# Fitting a nanobody to an S4 domain protein

How does one binder satisfy a surface that is part greasy and part charged? The target is the Photosystem II S4 domain protein from Halanaerobiales, possibly just one domain of it. The site combines helical nonpolar side chains, which favor burial, with acidic loop and strand residues, which need water or a polar partner.

Target sequence: MFNKEKLLSHLDSKEASNVDKILDKAELALIDHKPTFTDFLNPRQLYIAKPVLAQIRDLKYLEYGGYNKAERKMLALVPDYYIPDMIDPPLTVLNITGQFKFQQVSHRDFLGAILGTGIKRKKVGDLVLYKKGCQAIIAEQIKDFIMLNLEQVHQIGVQVEEISTTELRIEPQRTKEIRDTVASLRLDSVASSGFSTSRSKMSKQIEKGSVKVNWKIVDDTSYMVDTDDILSIRGRGRVEIDEILGKSRRGRIKLRLKRYL

Starting nanobody (VHH): QVQLQESGGGLVQAGGSLRLSCAASGRTYIIKRMGWFRQAPGKEREFVAAISRSGSSTNYADSVKGRFTISRDNAKNTVYLQMNSLKPEDTAVYYCAASVGGLSPFFWVYWGQGTQVTVSS

Co-folded model of the target and the binder:
């Protein structure tokens, strides 16, 4: 159907293996002339897969995560004549509620409880926490299993009911614009600006492996970043390189960053 | 698939101007950026300019900054490269390209056939 070896040749072995499974589903969709769906992919898997899939003639891919800004998404892999109305992604939402107002229960606690029933991470999309509990986006095929087997989260008894994606309680993403000038597009320079820390401290965090570029660890302080790159540090959030605005007379680079709050 | 069609190349004297156009057709919704690359005889293909889908972000190679301007018409899915103050060293085949991501070579997936620009002294 298409040359998988050529399509994967620029990826490391782990990433190539993940995309290879996606390509198998793409090939099946073209052979059978009907949609196939991946499990939920993380942002890195999506980042790597999309340019590869874009190269395949006669294929269209669509992303579904339950809401517009979802981080974890399934891909629908379809013949290129499909339109969104023809596609019914196999995901749903479970509303997990209990007496959480008297105890702090975290994202990790909800995820741990779901996975503790025996469900694989790839069957679970985003978890949307709110005062009464959690709205979990999940693969349709596991809904009855979770509804039967999920009895408590962090020792608090829960009720589980299916709800529509239109009932999701999605809060608007808050961001802050940062305009700055840097000597170069080196990771240490741009990240220190975006996270408001000294270049020396940022260099140490990078060398420790604490910094990700596009959801992959980069420990090279001189790594060159670019427009639309996403920088992240655990516990400190994310910075997007929104625009490279130009150079000053002294050759410094003007840029605009978006800090996610 | 995405098809890119360049036009506007030709012969011009040094100091002159040309305007290149590139019309995109097909599945253009996956395009995040469009841009121009060039390849002179015996040289590697080099980046010239890029513009984001919204038009809000532009990037230029140092060799053309101040002389070349990239713009776009979203209604026509067309990008333009206005080339002013042309020099003989600007002589090359100019390729329109489309990126499905950032500026990294990995994302430039779609390419036009190229249009010749020749700048005589």
């Amino acid at each position: 159907m298409f040359n998988k070896e050529k399509l994967l040749s620029h990826l490391d072995s782990k990433e190539a293996s993940n995309v290879d499974k996606i390509l198998d589903k793409a090939e099946l969709a073209l052979i059978d002339h009907k949609p196939t769906f991946t499990d939920f992919l993380n942002p890195r898997q999506l980042y790597i897969a999309k340019p590869v899939l874009a190269q395949i003639r006669d294929l269209k891919y669509l992303e579904y995560g339950g809401y517009n800004k979802a981080e974890r998404k399934m891909l629908a892999l379809v013949p290129d004549y499909y339109i969104p109305d023809m596609i019914d992604p196999p995901l749903t939402v479970l509303n997990i509620t209990g007496q959480f107002k008297f105890q702090q229960v975290s994202h990790r606690d909800f995820l741990g409880a779901i996975l503790g029933t025996g469900i694989k991470r790839k069957k679970v999309g985003d978890l949307v926490l709110y005062k009464k509990g959690c709205q979990a986006i999940i693969a349709e095929q596991i809904k009855d299993f979770i509804m039967l087997n999920l009895e408590q989260v962090h020792q608090i008894g829960v009720q589980v009911e299916e709800i529509s994606t239109t009932e999701l309680r999605i809060e608007p993403q808050r961001t802050k614009e940062i305009r700055d000038t840097v000597a170069s597009l080196r990771l240490d320079s741009v990240a220190s600006s975006g996270f408001s820390t000294s270049r020396s401290k940022m260099s140490k965090q990078i060398e420790k492996g604490s910094v990700k570029v596009n959801w992959k660890i980069v420990d090279d302080t001189s790594y060159m970043v670019d427009t639309d790159d996403i920088l992240s540090i655990r516990g400190r959030g994310r910075v997007e390189i929104d625009e490279i605005l130009g150079k000053s007379r002294r050759g410094r680079i003007k840029l605009r960053l978006k800090r996610y709050l | 698939q995405v098809q890119l069609q360049e036009s506007g190349g030709g012969l011009v004297q040094a100091g002159g101007s040309l305007r290149l156009s590139c019309a995109a057709s097909g599945r253009t919704y996956i395009i995040k950026r469009m841009g121009w690359f060039r390849q002179a005889p015996g040289k590697e293909r080099e980046f010239v300019a890029a513009i984001s889908r919204s038009g809000s972000s532009t990037n230029y190679a140092d060799s053309v900054k101040g002389r070349f301007t990239i713009s776009r018409d979203n209604a026509k899915n067309t990008v333009y490269l206005q080339m002013n103050s042309l020099k003989p060293e600007d002589t090359a085949v100019y390729y329109c390209a489309a990126s499905v991501g950032g500026l990294s070579p990995f994302f430039w997936v779609y390419w036009g056939q190229g249009t010749q620009v020749t700048v005589s002294s």

Numbering runs sequentially along each chain and follows no antibody scheme. Every structure and binding outcome here is computed, not measured. Each variant is compared with the working design, the best so far, which is initially the starting nanobody.

## 1. p.Gly102Lys

Binder Gly102 lies in CDR3, with unknown contacts because the starting nanobody cannot be placed reliably on the target. Does lysine weaken or strengthen the predicted association?

Result: It weakens it, and the substitution is dropped. The variant's position is also uncertain, so no contact explains the loss.

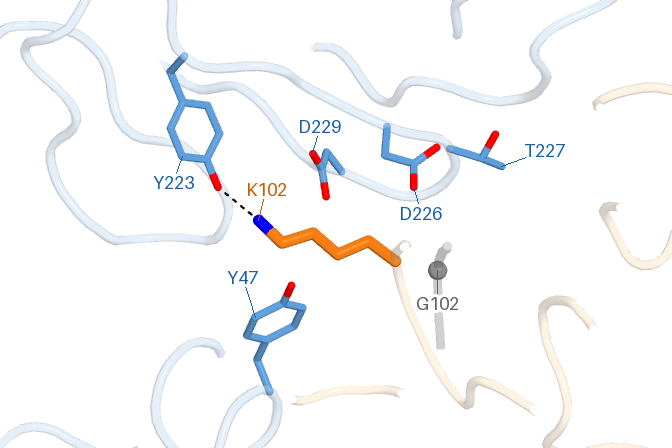
The p.Gly102Lys substitution with target Tyr47, Tyr223, Asp226, Thr227 and Asp229; close-ups show the old side chain in gray, the new in orange and target residues in blue. In every panel, a dashed line is a polar contact in that particular model; only those that persist from model to model count as bonds in the text.

## 2. p.Arg33Leu

Binder Arg33, in CDR1, likewise has no established partner. Is it true, as a colleague might suggest, that leucine here gives poorer predicted binding?

Result: Yes, and arginine stays. The placement remains unresolved, although losing a positive charge could plausibly matter at a site rich in aspartates.

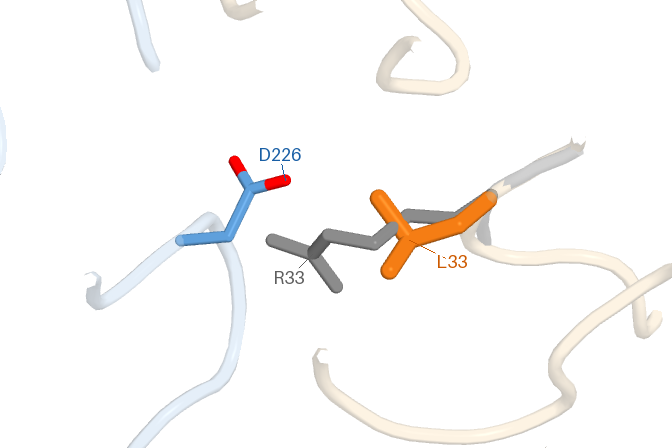
The p.Arg33Leu substitution with target Asp226, the old binder laid onto the new pose.

## 3. p.Phe106Arg

Binder Phe106 is a CDR3 aromatic whose contacts cannot yet be assigned. Does arginine improve the modelled fit with the target?

Result: No, predicted binding worsens, and phenylalanine stays. No dependable pose shows why, though a charged group is generally costlier to bury than a nonpolar ring.

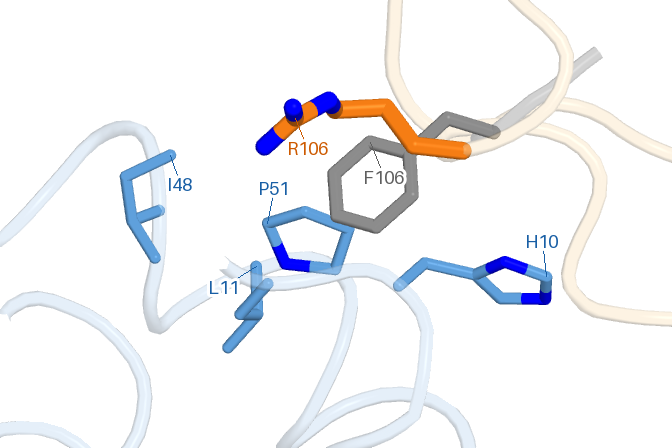
The p.Phe106Arg substitution with target His10, Leu11, Ile48 and Pro51.

## 4. p.Val109His

Binder Val109, further along CDR3, also lacks defined contacts. Does the larger, more polar histidine weaken or strengthen the computed association?

Result: It weakens it, so valine is kept. The complex is still too uncertain to blame either size or polarity.

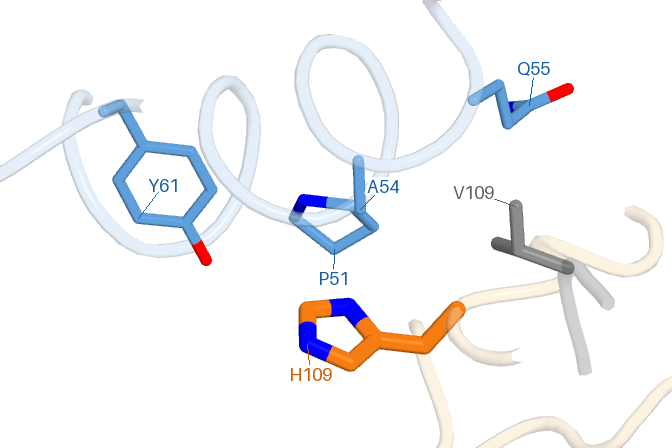
The p.Val109His substitution with target Pro51, Ala54, Gln55 and Tyr61.

## 5. p.Phe106Trp

Back at binder Phe106, whose partners remain unknown, tryptophan offers a bigger aromatic ring system. Would a colleague be right to expect poorer binding?

Result: Yes, predicted binding falls, again without a trustworthy pose, and phenylalanine stays. Since arginine also loses, this position may prefer a compact, wholly nonpolar ring.

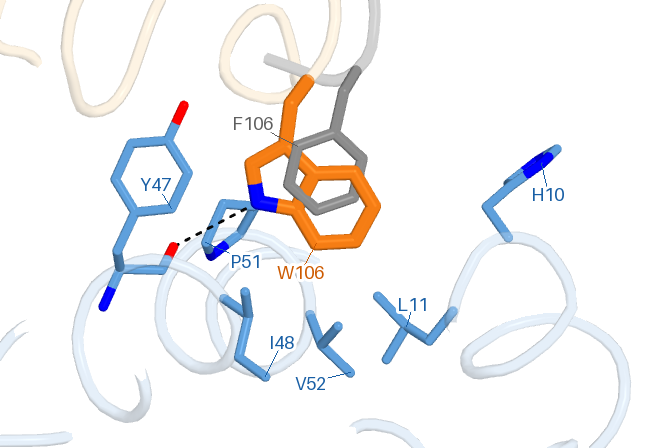
The p.Phe106Trp substitution with target His10, Leu11, Tyr47, Ile48, Pro51 and Val52.

## 6. p.Tyr29Glu

Binder Tyr29 sits in CDR1, with no contacts that can be trusted. Does exchanging its ring for an acidic side chain improve the modelled fit?

Result: Yes, predicted binding improves, and Glu29 enters the working design. The binder can now be placed on the target, yet Glu29 makes no consistent contact with it. The benefit may be indirect, perhaps through loop shape.

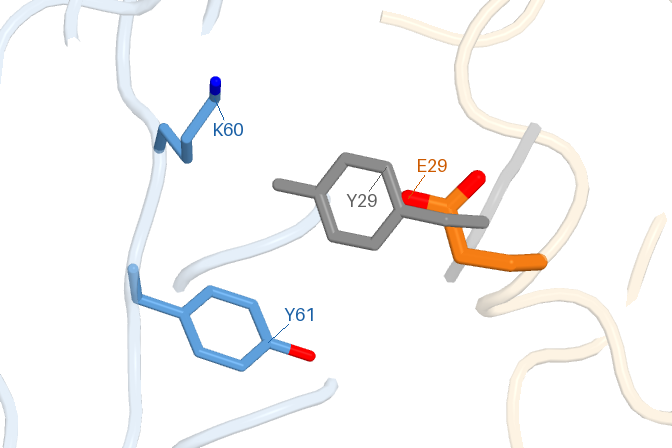
The p.Tyr29Glu substitution with target Lys60 and Tyr61.

## 7. p.Ile30Tyr

In CDR1 of the new working design, Ile30 only grazes target Ala54 and Tyr61. Does tyrosine weaken or strengthen the predicted association?

Result: It strengthens it, and Tyr30 is carried forward. The tyrosine rests against Ala54 and Tyr61 and hydrogen-bonds to the Tyr61 backbone, while binder Arg27 loses its own bond to that backbone. Fuller packing combined with a polar anchor probably outweighs the loss.

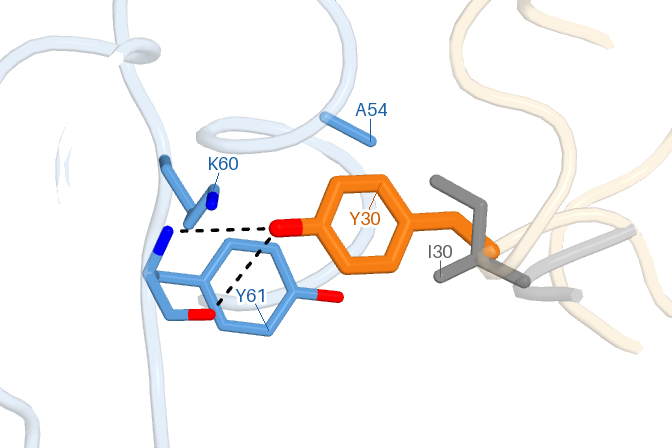
The p.Ile30Tyr substitution with target Ala54, Lys60 and Tyr61.

## 8. p.Tyr30Ser

Binder Tyr30 now lies against target Ala54 and Tyr61 and bonds to the latter's backbone. Serine keeps a hydroxyl but has no ring. Is it true that this variant is predicted to bind more poorly?

Result: Yes, much more poorly, and Tyr30 stays. The binder no longer settles into a reliable position. Serine is probably too short to supply either the packing or the hydrogen bond.

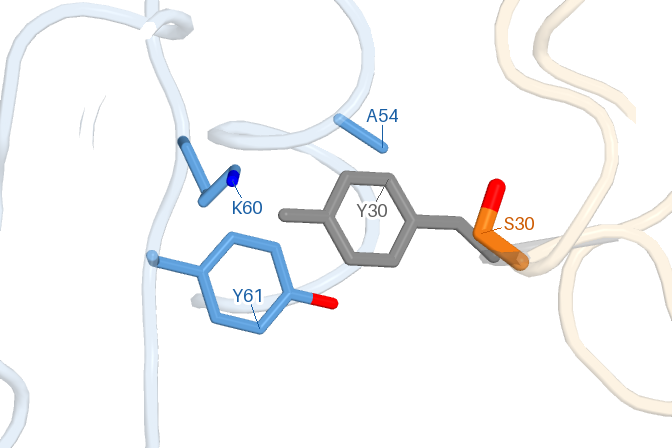
The p.Tyr30Ser substitution with target Ala54, Lys60 and Tyr61.

## 9. p.Tyr110Asp

Binder Tyr110, in CDR3, leans on target Ala54 and hydrogen-bonds to its backbone. Does aspartate improve complementarity in the model?

Result: No, predicted binding worsens sharply, and Tyr110 is retained. The pose becomes uncertain. Aspartate likely fails to cover the alanine and, when ionized, cannot donate a hydrogen bond as tyrosine can.

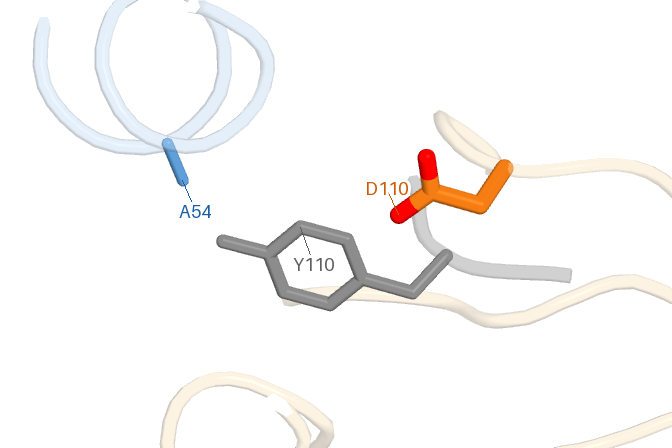
The p.Tyr110Asp substitution with target Ala54.

## 10. p.Leu103Asn

Binder Leu103, in CDR3, rests against target Asp226. Does asparagine, similar in size but polar, weaken or strengthen the computed association?

Result: It does neither to any clear degree, so Leu103 stays. Asn103 lies against the same aspartate, suggesting that this contact does not depend on a greasy side chain.

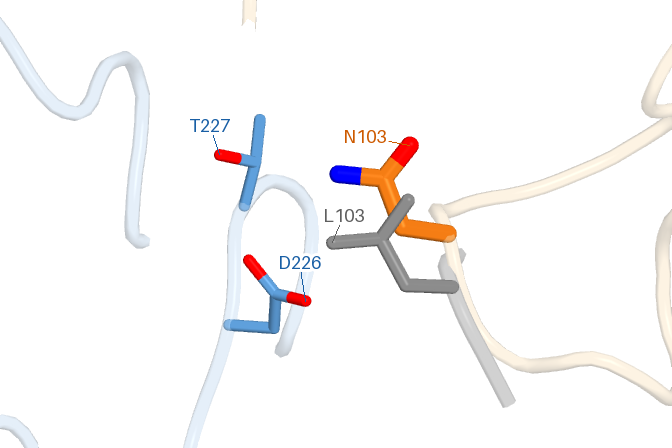
The p.Leu103Asn substitution with target Asp226 and Thr227.

## 11. p.Ser56Gly

Binder Ser56, in CDR2, just brushes target Glu243. Suppose a colleague expects poorer binding once its side chain is removed. Does the prediction agree?

Result: No, predicted binding is comparable, and Ser56 is kept. Gly56 remains in marginal contact with Glu243, so the hydroxyl probably contributes little. Elsewhere, binder Gln1 gains a hydrogen bond to the backbone of target Ile56, with no evident net benefit.

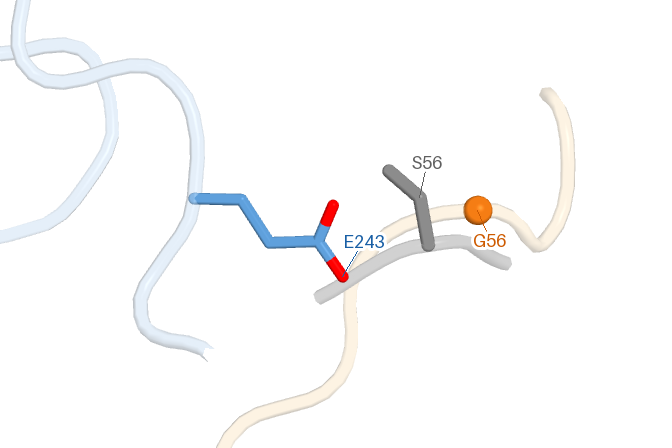
The p.Ser56Gly substitution with target Glu243.

## 12. p.Gly102Gln

In the working design, CDR3 residue Gly102 makes glancing contact with target Thr227. Does adding a glutamine side chain improve the modelled fit?

Result: No, predicted binding is far worse, and glycine stays. The variant has no dependable placement. Lysine also lost here, on the starting sequence, so the loop may need glycine's small size or backbone freedom.

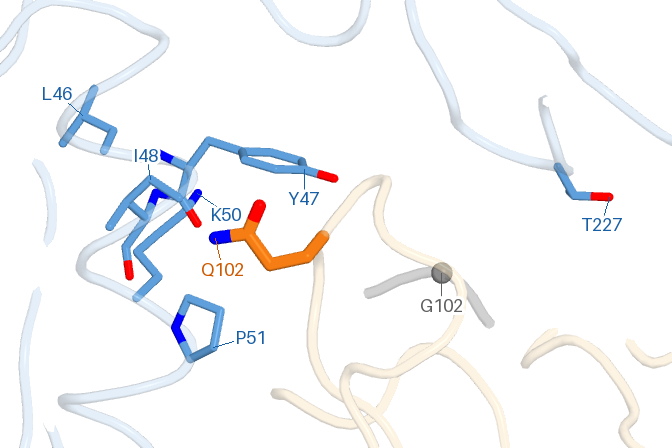
The p.Gly102Gln substitution with target Tyr47, Ile48, Lys50, Pro51 and Thr227, the variant laid onto the earlier design's pose.

## 13. p.Tyr30Val

Binder Tyr30 still contacts target Ala54 and Tyr61, including the backbone hydrogen bond. Does the small, nonpolar valine weaken or strengthen the predicted association?

Result: It weakens it greatly, and Tyr30 remains. The binding position is again unresolved. Isoleucine, serine and valine all trail tyrosine, which suggests that neither a nonpolar surface nor a hydroxyl suffices on a shorter side chain.

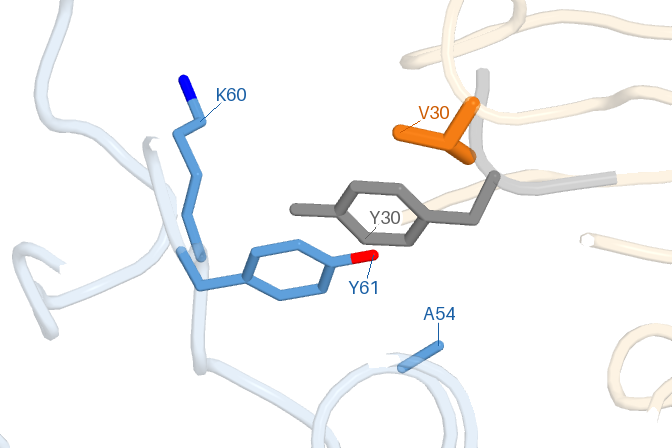
The p.Tyr30Val substitution with target Ala54, Lys60 and Tyr61.

## 14. p.Phe107Asp

Binder Phe107, in CDR3, nestles against Tyr47 and Pro51 on a target helix. Is it fair to expect poorer binding with aspartate?

Result: Yes, predicted binding drops steeply, and Phe107 is kept. The model no longer places the binder with confidence. Aromatic rings pair well with tyrosine and proline, whereas a carboxylate would probably shed water here for little return.

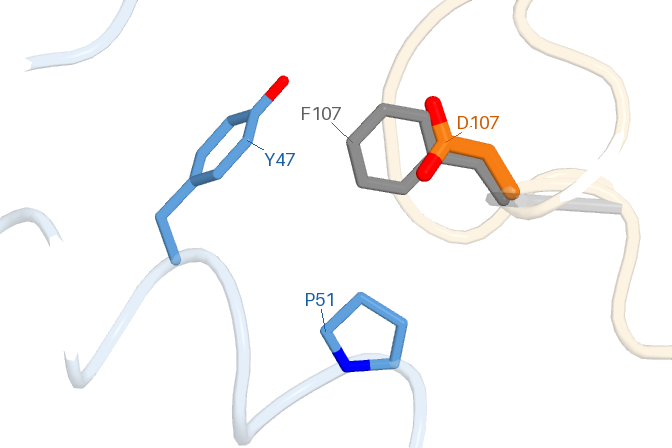
The p.Phe107Asp substitution with target Tyr47 and Pro51, the variant laid onto the earlier design's pose.

## 15. p.Ser104Arg

Binder Ser104, in CDR3, has no persistent contact with the target. Does the long, positively charged arginine improve complementarity in the model?

Result: Yes, predicted binding improves greatly, and Arg104 joins the working design. It lies against target Tyr223, hydrogen-bonds to that residue and to the Met224 backbone, and forms a salt bridge with Asp229. Its length and charged, hydrogen-donating tip probably engage an acidic patch that serine cannot reach.

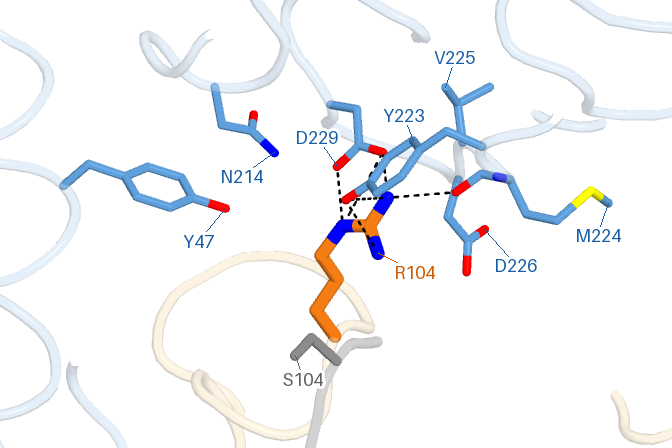
The p.Ser104Arg substitution with target Tyr223, Met224, Asp226 and Asp229.

## What the predictions favor

The best design overall is p.Tyr29Glu/p.Ile30Tyr/p.Ser104Arg. It has a confidently modelled interface and is predicted to bind far better than the start.

Final sequence: QVQLQESGGGLVQAGGSLRLSCAASGRTEYIKRMGWFRQAPGKEREFVAAISRSGSSTNYADSVKGRFTISRDNAKNTVYLQMNSLKPEDTAVYYCAASVGGLRPFFWVYWGQGTQVTVSS

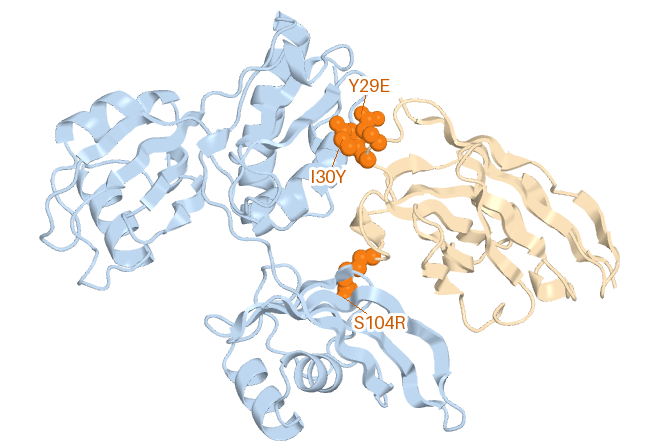
The whole final complex, with the target in pale blue, the binder in pale orange and side chains that differ from the start as orange spheres.

Along the target's helical face and neighboring strand, the predictions favor aromatic side chains. Binder Tyr30 and Tyr110 combine packing with hydrogen bonds to the backbones of target Tyr61 and Ala54, respectively. Binder Phe107 covers target Tyr47 and Pro51, while Phe106 meets target His10, Leu11, Ile48 and Pro51. Binder Val100 adds contact with target Pro51 and Ala54, and Val109 with target Gln55.

At the acidic patch, they favor well-placed arginines: binder Arg104 pairs with target Asp229, and binder Arg33 with target Asp228. They also favor glutamate over tyrosine at binder position 29, for reasons the contacts do not reveal. Binder positions 56 and 103 tolerate the replacements tried.

The predictions argue against shrinking binder Tyr30, putting aspartate at 107 or 110, or giving Gly102 a long side chain. More tentatively, since those comparisons lack reliable poses, they disfavor leucine at 33, arginine or tryptophan at 106, and histidine at 109.